Student: The surface this nanobody covers combines a helix, neighbouring loops and strands bearing aromatic and acidic side chains. It belongs to NAD(P)H-quinone oxidoreductase subunit O from Picosynechococcus sp.

The target sequence is: MAAKLKKGSLVRVIKEQFTNSLEAKASDSRLPAYFFGSQGEILDLDDEYAFVRFYTPTPSVWLRLDQLEAV

The starting binder is: QVQLVESGGGLVQPGGSLRLSCVASGFTLSTYSVQPMGWFRQAPGKEREGLSLINLGPSGDTSYSDSVKGRFTISRDNAKNTVYLQMNSLKPEDTAVYYCVAFLSSDDSWARYWGQGTQVTVSS

Here is the predicted structure of the unmutated complex.
Amino acid sequence: MAAKLKKGSLVRVIKEQFTNSLEAKASDSRLPAYFFGSQGEILDLDDEYAFVRFYTPTPSVWLRLDQLEAV
Amino acid sequence: QVQLVESGGGLVQPGGSLRLSCVASGFTLSTYSVQPMGWFRQAPGKEREGLSLINLGPSGDTSYSDSVKGRFTISRDNAKNTVYLQMNSLKPEDTAVYYCVAFLSSDDSWARYWGQGTQVTVSS
Repeated sequence: MAAKLKKGSLVRVIKEQFTNSLEAKASDSRLPAYFFGSQGEILDLDDEYAFVRFYTPTPSVWLRLDQLEAV
Repeated sequence: QVQLVESGGGLVQPGGSLRLSCVASGFTLSTYSVQPMGWFRQAPGKEREGLSLINLGPSGDTSYSDSVKGRFTISRDNAKNTVYLQMNSLKPEDTAVYYCVAFLSSDDSWARYWGQGTQVTVSS
């Protein structure tokens, strides 16, 4: 199933794709803890990144499309 | 309005060094953000590649791609609202346009901002 990510898509983070990424190493260290195991909703996206809101009371964040999978 | 302006590019011989600057306006680096700023580059005929990012919060954590690790150093100066990329041991394959990027977010406004780019050419 090759689901295309779009605004409104429900997603979760692919841990292996995020953990050692350029973005993860320079982000606030608390980010991985709050969204591993959580669903998020794509609020906006471009050809490389999606802006994702998770169910936690934390800021929404930009993540790479290849770090996300549809739920 | 957010603006990022790169400078410091130019022509340099292999083994040389350059320091790139990215001056930000429309936001303040010292204002905490969970997401970073940094540098990408694009060589002719190639896809853009991320090089280095720096956390704008208290940690100041940095990241580097394998292609530049050990040769490039990212830093910031909050008083000047500027992020730097120190490039040492330059090689011809480092020839590219270098872009400053910021990942900005808020509940009402979110965007990835790019500068106009500065050309770096490494040639004998």

Tutor: Every structure and outcome here is computed, with no affinity measurements behind it. Numbering runs sequentially along each chain, without an antibody scheme. Initially, the binder's CDR2 meets the target helix at L22 to A26, while CDR3 covers target Y49, F51 and W62, beside acidic D44, D46 and E48. Each trial is compared with the incumbent, the best design so far.

Student: What does N55Y do in CDR2?

Tutor: It is predicted to be tolerated. Asparagine hydrogen-bonds to the backbone of target A26. Tyrosine bonds to S27 instead and lies against A26, S27 and R30, apparently an even exchange.

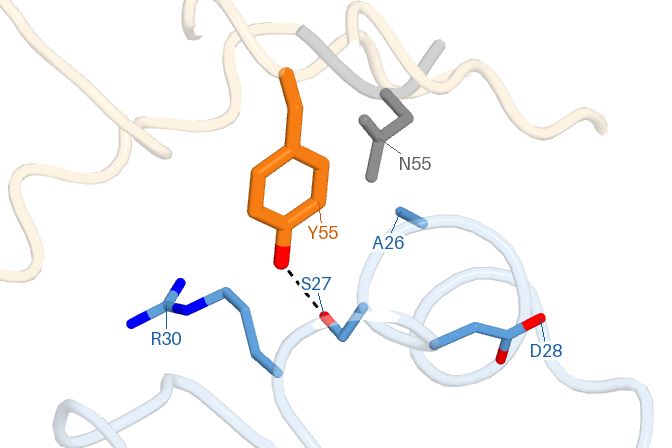
N55Y is shown with the old side chain gray, the new one orange, and target A26, S27, D28 and R30 blue. The close-ups each come from a single predicted structure, whose polar contacts are dashed; the text counts only contacts that most of the models share.

Student: And F103R in CDR3?

Tutor: The ranking holds steady. Arginine keeps phenylalanine's contacts with target Y49 and W62 and adds salt bridges to D46 and E48. However, binder R112 loses E48 and Y49, so the arginines may compete for partners.

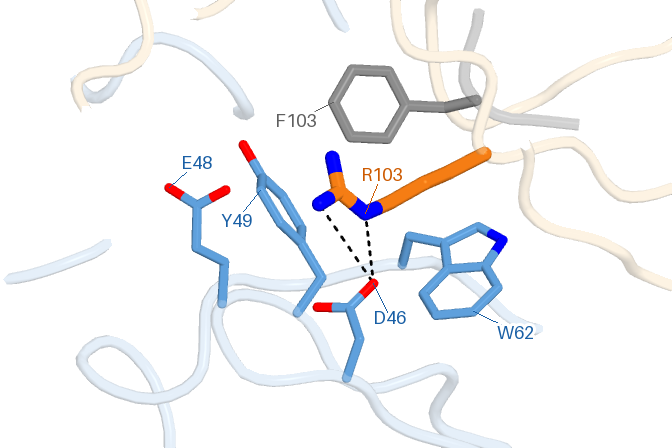
F103R is shown with target D46, E48, Y49 and W62.

Student: How does Q35L fare in CDR1?

Tutor: It ranks about level. Like glutamine, leucine rests against target V61 and W62, but its side chain cannot hydrogen-bond to the W62 backbone. That bond seems dispensable here.

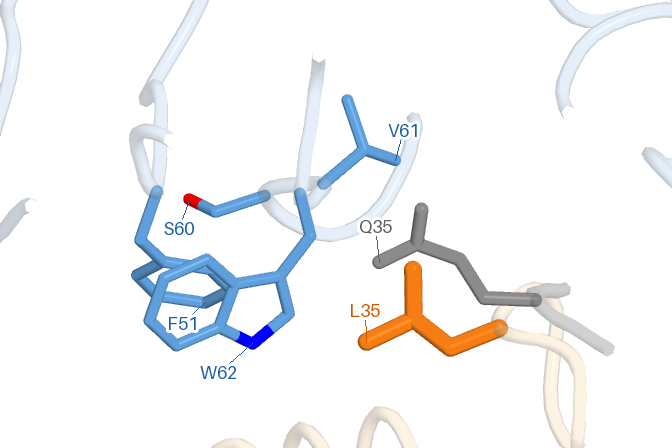
Q35L is shown with target F51, S60, V61 and W62.

Student: What about R112V in CDR3?

Tutor: Predicted binding is essentially unchanged. Arginine forms salt bridges with target D46 and E48 and touches Y49 and W62. Valine retains only W62, though new CDR1 contacts may compensate.

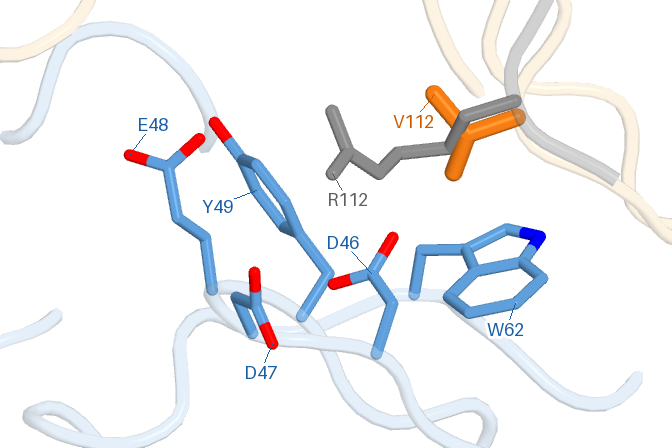
R112V is shown with target D46, E48, Y49 and W62.

Student: What comes of V34E/A111Y, in CDR1 and CDR3?

Tutor: It probably ranks lower. Beforehand, V34 contacts target P59 and A111 grazes target W62. Neither replacement can be placed reliably, and the trial cannot separate their effects.

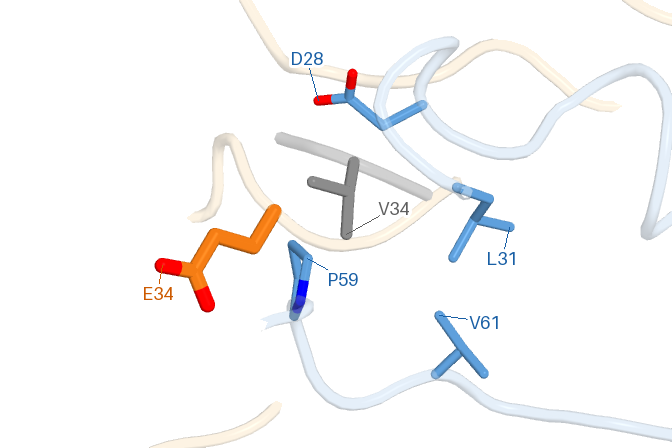
V34E is shown with target D28, L31, P59 and V61.

Student: And Q35N?

Tutor: This mutation is predicted to be tolerated. It shortens the amide side chain beside target V61 and W62, but the model is too uncertain to say which contacts survive.

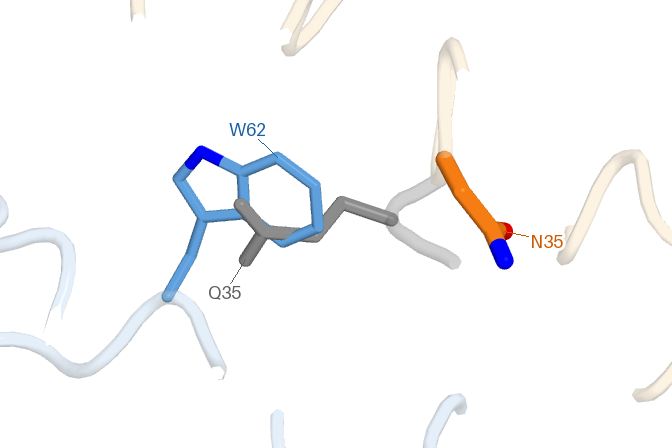
Q35N is shown near target W62, with the old binder laid onto the new pose.

Student: What does R112Y do?

Tutor: It ranks alongside the incumbent. Tyrosine lacks the charge for arginine's salt bridges to target D46 and E48, and where its ring settles is unclear.

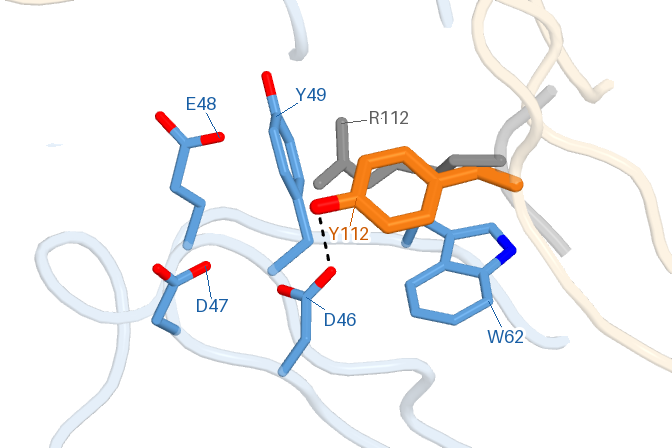
R112Y is shown with target D46, E48, Y49 and W62.

Student: And R112F?

Tutor: There is neither a predicted gain nor a loss. A nonpolar ring could suit target Y49 and W62, although its placement is unresolved.

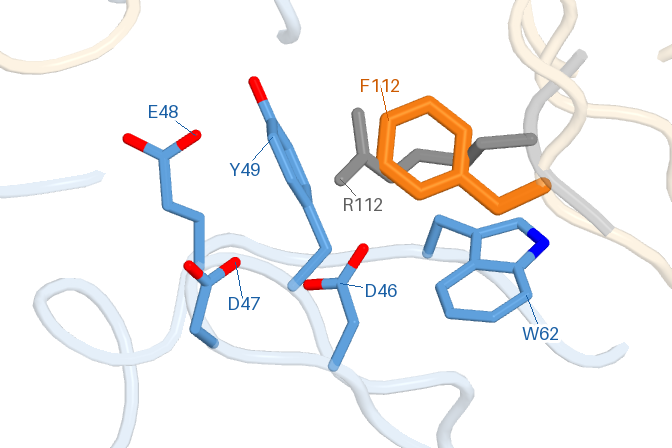
R112F is shown with target D46, E48, Y49 and W62.

Student: How about S105L in CDR3?

Tutor: That is probably a predicted loss. Serine sits against target F51, where leucine may be too bulky, but no dependable structure confirms this.

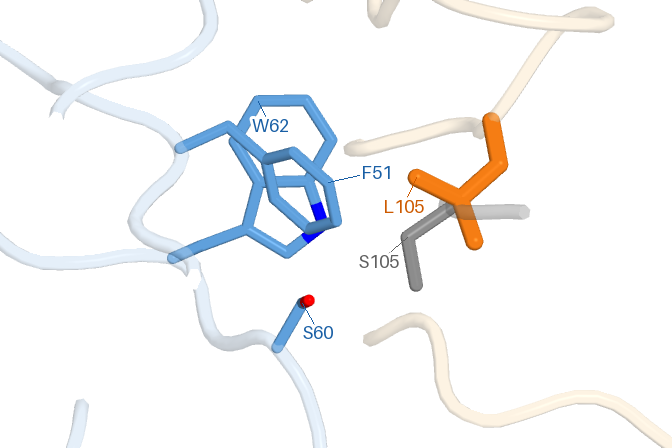
S105L is shown with target F51, S60 and W62.

Student: What happens with R112N?

Tutor: It is predicted to diminish binding. Its contacts are uncertain, but lost charge alone cannot explain this, since valine, tyrosine and phenylalanine are tolerated. Perhaps target W62 needs a nonpolar neighbour, which those residues and arginine's long stem supply better than asparagine.

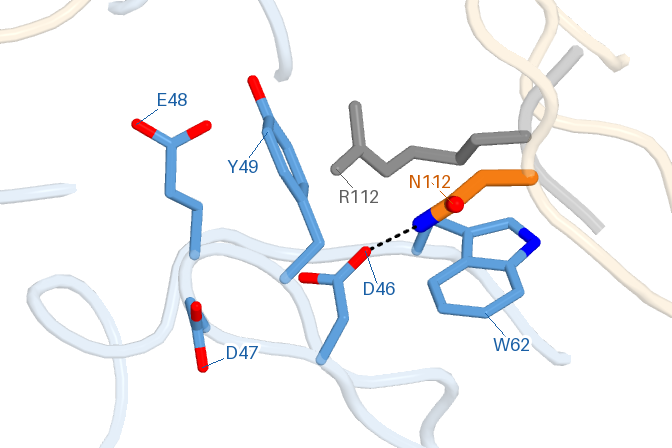
R112N is shown with target D46, E48, Y49 and W62.

Student: And L53W in CDR2?

Tutor: It ranks about the same, leaving the starting design as the incumbent. Leucine touches target L22 and E23, whereas tryptophan reaches L22, A26 and W62. The binder shifts, gaining some contacts and shedding others, so the larger ring brings no evident net benefit.

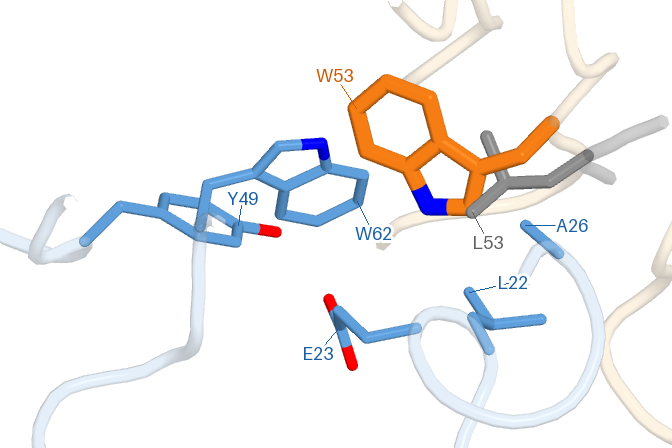
L53W is shown with target L22, E23, A26, Y49 and W62.

Student: What does D107G do in CDR3?

Tutor: It is predicted to boost binding and is carried forward. Neither residue steadily contacts the target, though elsewhere binder V34 gains contact with target D28, and binder N55 with target A26. Glycine might ease the loop's conformation or remove unfavorable charge, but the contacts offer no direct explanation.

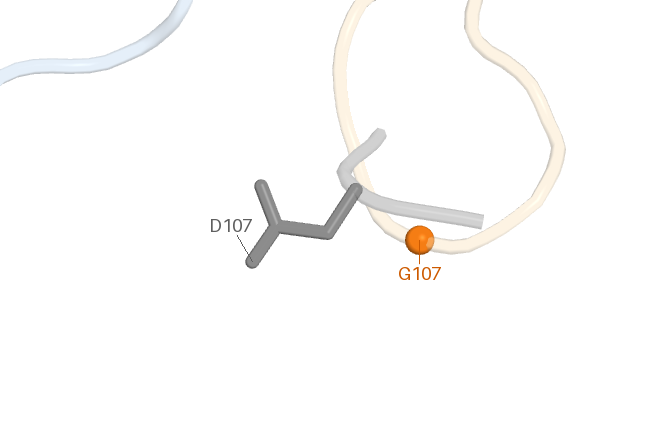
D107G is shown with no target residue close enough to draw.

Student: How does V34N/L104W fare, in CDR1 and CDR3?

Tutor: The pair is predicted to be neutral. In the incumbent, V34 touches target D28, L31 and P59 and shares a backbone hydrogen bond with D28; asparagine merely brushes D28. Binder position 104 keeps its bond to target W62, which uses the binder's backbone and so needs no particular side chain.

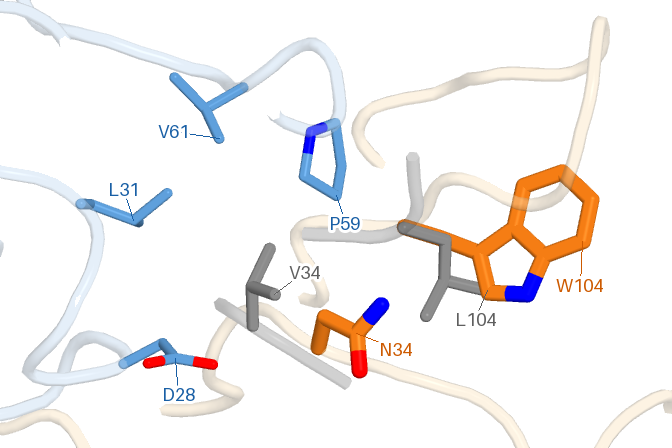
V34N/L104W is shown with target D28, L31, P59 and V61.

Student: What about P36F/D61N, in CDR1 and CDR2?

Tutor: It gives a large predicted gain, and both mutations join the incumbent. Proline contacts only target A26, while phenylalanine spreads across E23, A26 and S27. Aspartate skims target K25 and A26, while asparagine settles against A26 and hydrogen-bonds to the S27 backbone. Fuller coverage of the helix end plausibly outweighs the contacts binder V34 loses, but neither mutation can be credited alone.

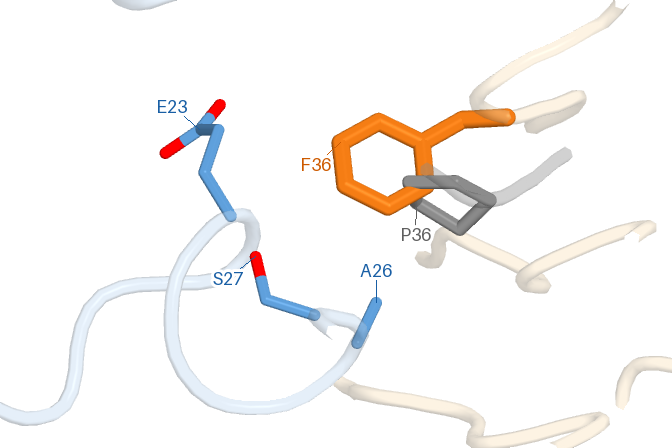
P36F is shown with target E23, A26 and S27.

Student: And S109L in CDR3?

Tutor: The ranking hardly moves. Neither side chain makes lasting contact with the target, so the added hydrophobic surface seems to go unused.

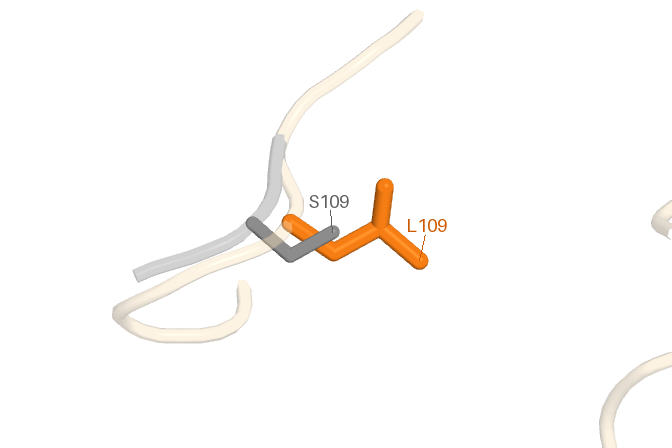
S109L is shown with no target residue close enough to draw.

Student: What does N61W do?

Tutor: It is predicted to be tolerated, and N61 stays. Tryptophan gives up the hydrogen bond to target S27 but lies against A26 and S27, perhaps substituting surface contact for the bond.

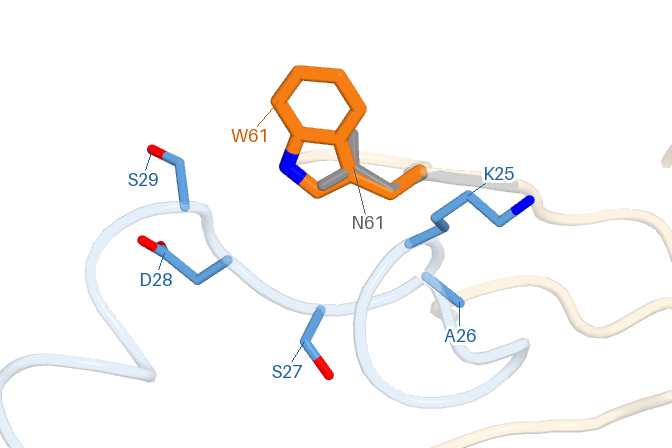
N61W is shown with target K25, A26, S27, D28 and S29.

Student: How about N55L?

Tutor: It ranks far lower. Leucine loses the hydrogen bond to target A26 and scarcely reaches A26 or D28. Binder F36 also leaves target A26 and S27 and meets Y49. Since tyrosine is tolerated, albeit in the starting design, this position may need a side chain that can hydrogen-bond near the helix end.

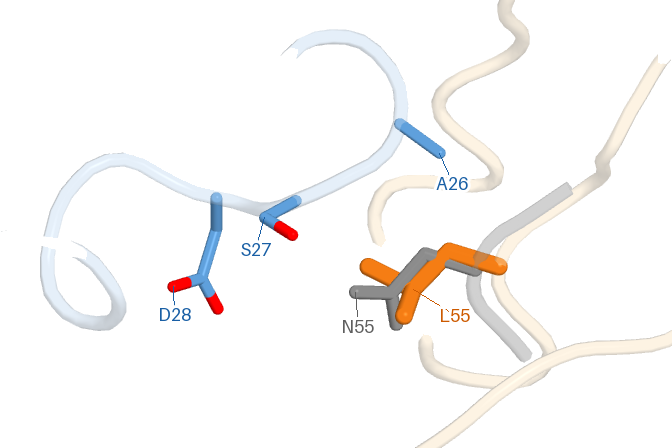
N55L is shown with target A26, S27 and D28.

Student: And T62D/S105G, in CDR2 and CDR3?

Tutor: It ranks level, so the incumbent stands. Either residue at binder position 62 only grazes target K25 and A26. Glycine loses most of serine's contact with target F51, suggesting that position 105 accepts shrinking more readily than enlargement.

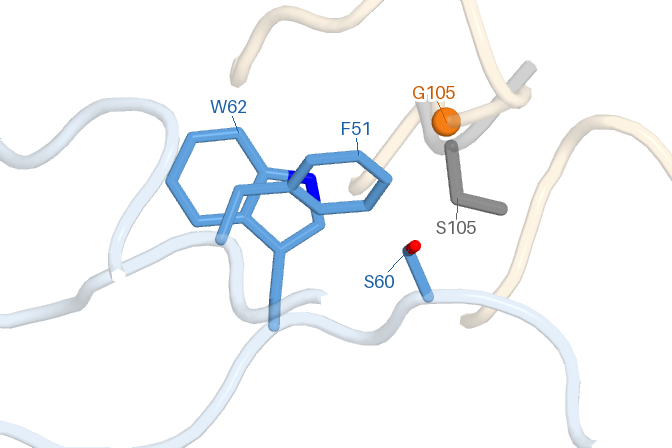
S105G is shown with target F51, S60 and W62.

Student: What does W110G do in CDR3?

Tutor: It is predicted to be slightly advantageous and is kept. Tryptophan contacts target L43, D44, F51 and W62, and glycine gives up nearly all of that. However, binder D108 now touches target L43 and forms a salt bridge with target R53, while binder S105 hydrogen-bonds to the backbone of target S60. Removing the ring may let the loop settle differently.

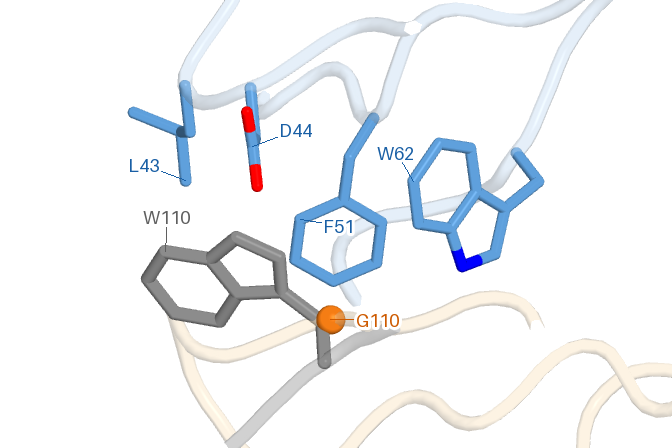
W110G is shown with target L43, D44, F51 and W62.

Student: Which design is best overall?

Tutor: The one carrying P36F/D61N/D107G/W110G. It ranks far higher than the start, and its interface is predicted with moderate confidence.

Its sequence is: QVQLVESGGGLVQPGGSLRLSCVASGFTLSTYSVQFMGWFRQAPGKEREGLSLINLGPSGNTSYSDSVKGRFTISRDNAKNTVYLQMNSLKPEDTAVYYCVAFLSSGDSGARYWGQGTQVTVSS

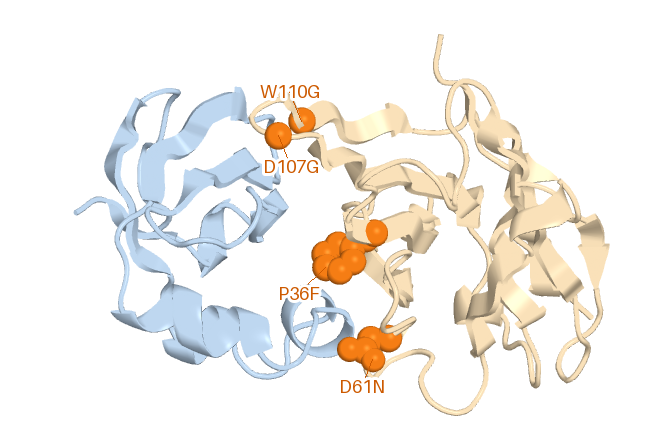
The final complex is shown with the target pale blue, the binder pale orange and the side chains that differ from the start as orange spheres.

Student: So what does this target want from a binder?

Tutor: At the target helix, the predictions favor nonpolar cover combined with hydrogen bonds to the backbone. Binder F36 and L53 provide the cover, while N55, N61 and S63 bond to target A26, S27 and L22, respectively. The F36 and N61 gain is established only as a pair, and position 61 also accepts tryptophan.

On the strands, binder Q35, F103 and R112 surround target W62, and the L104 backbone bonds to it. Position 35 accepts an amide or leucine, and 103 phenylalanine or arginine, while 112 seems to need nonpolar surface more than charge. Glycine is favored at 107 and slightly at 110, with binder D108 then reaching target R53.

The predictions argue against leucine at 55, asparagine at 112 and, less certainly, bulk at 105 or the V34E/A111Y pair.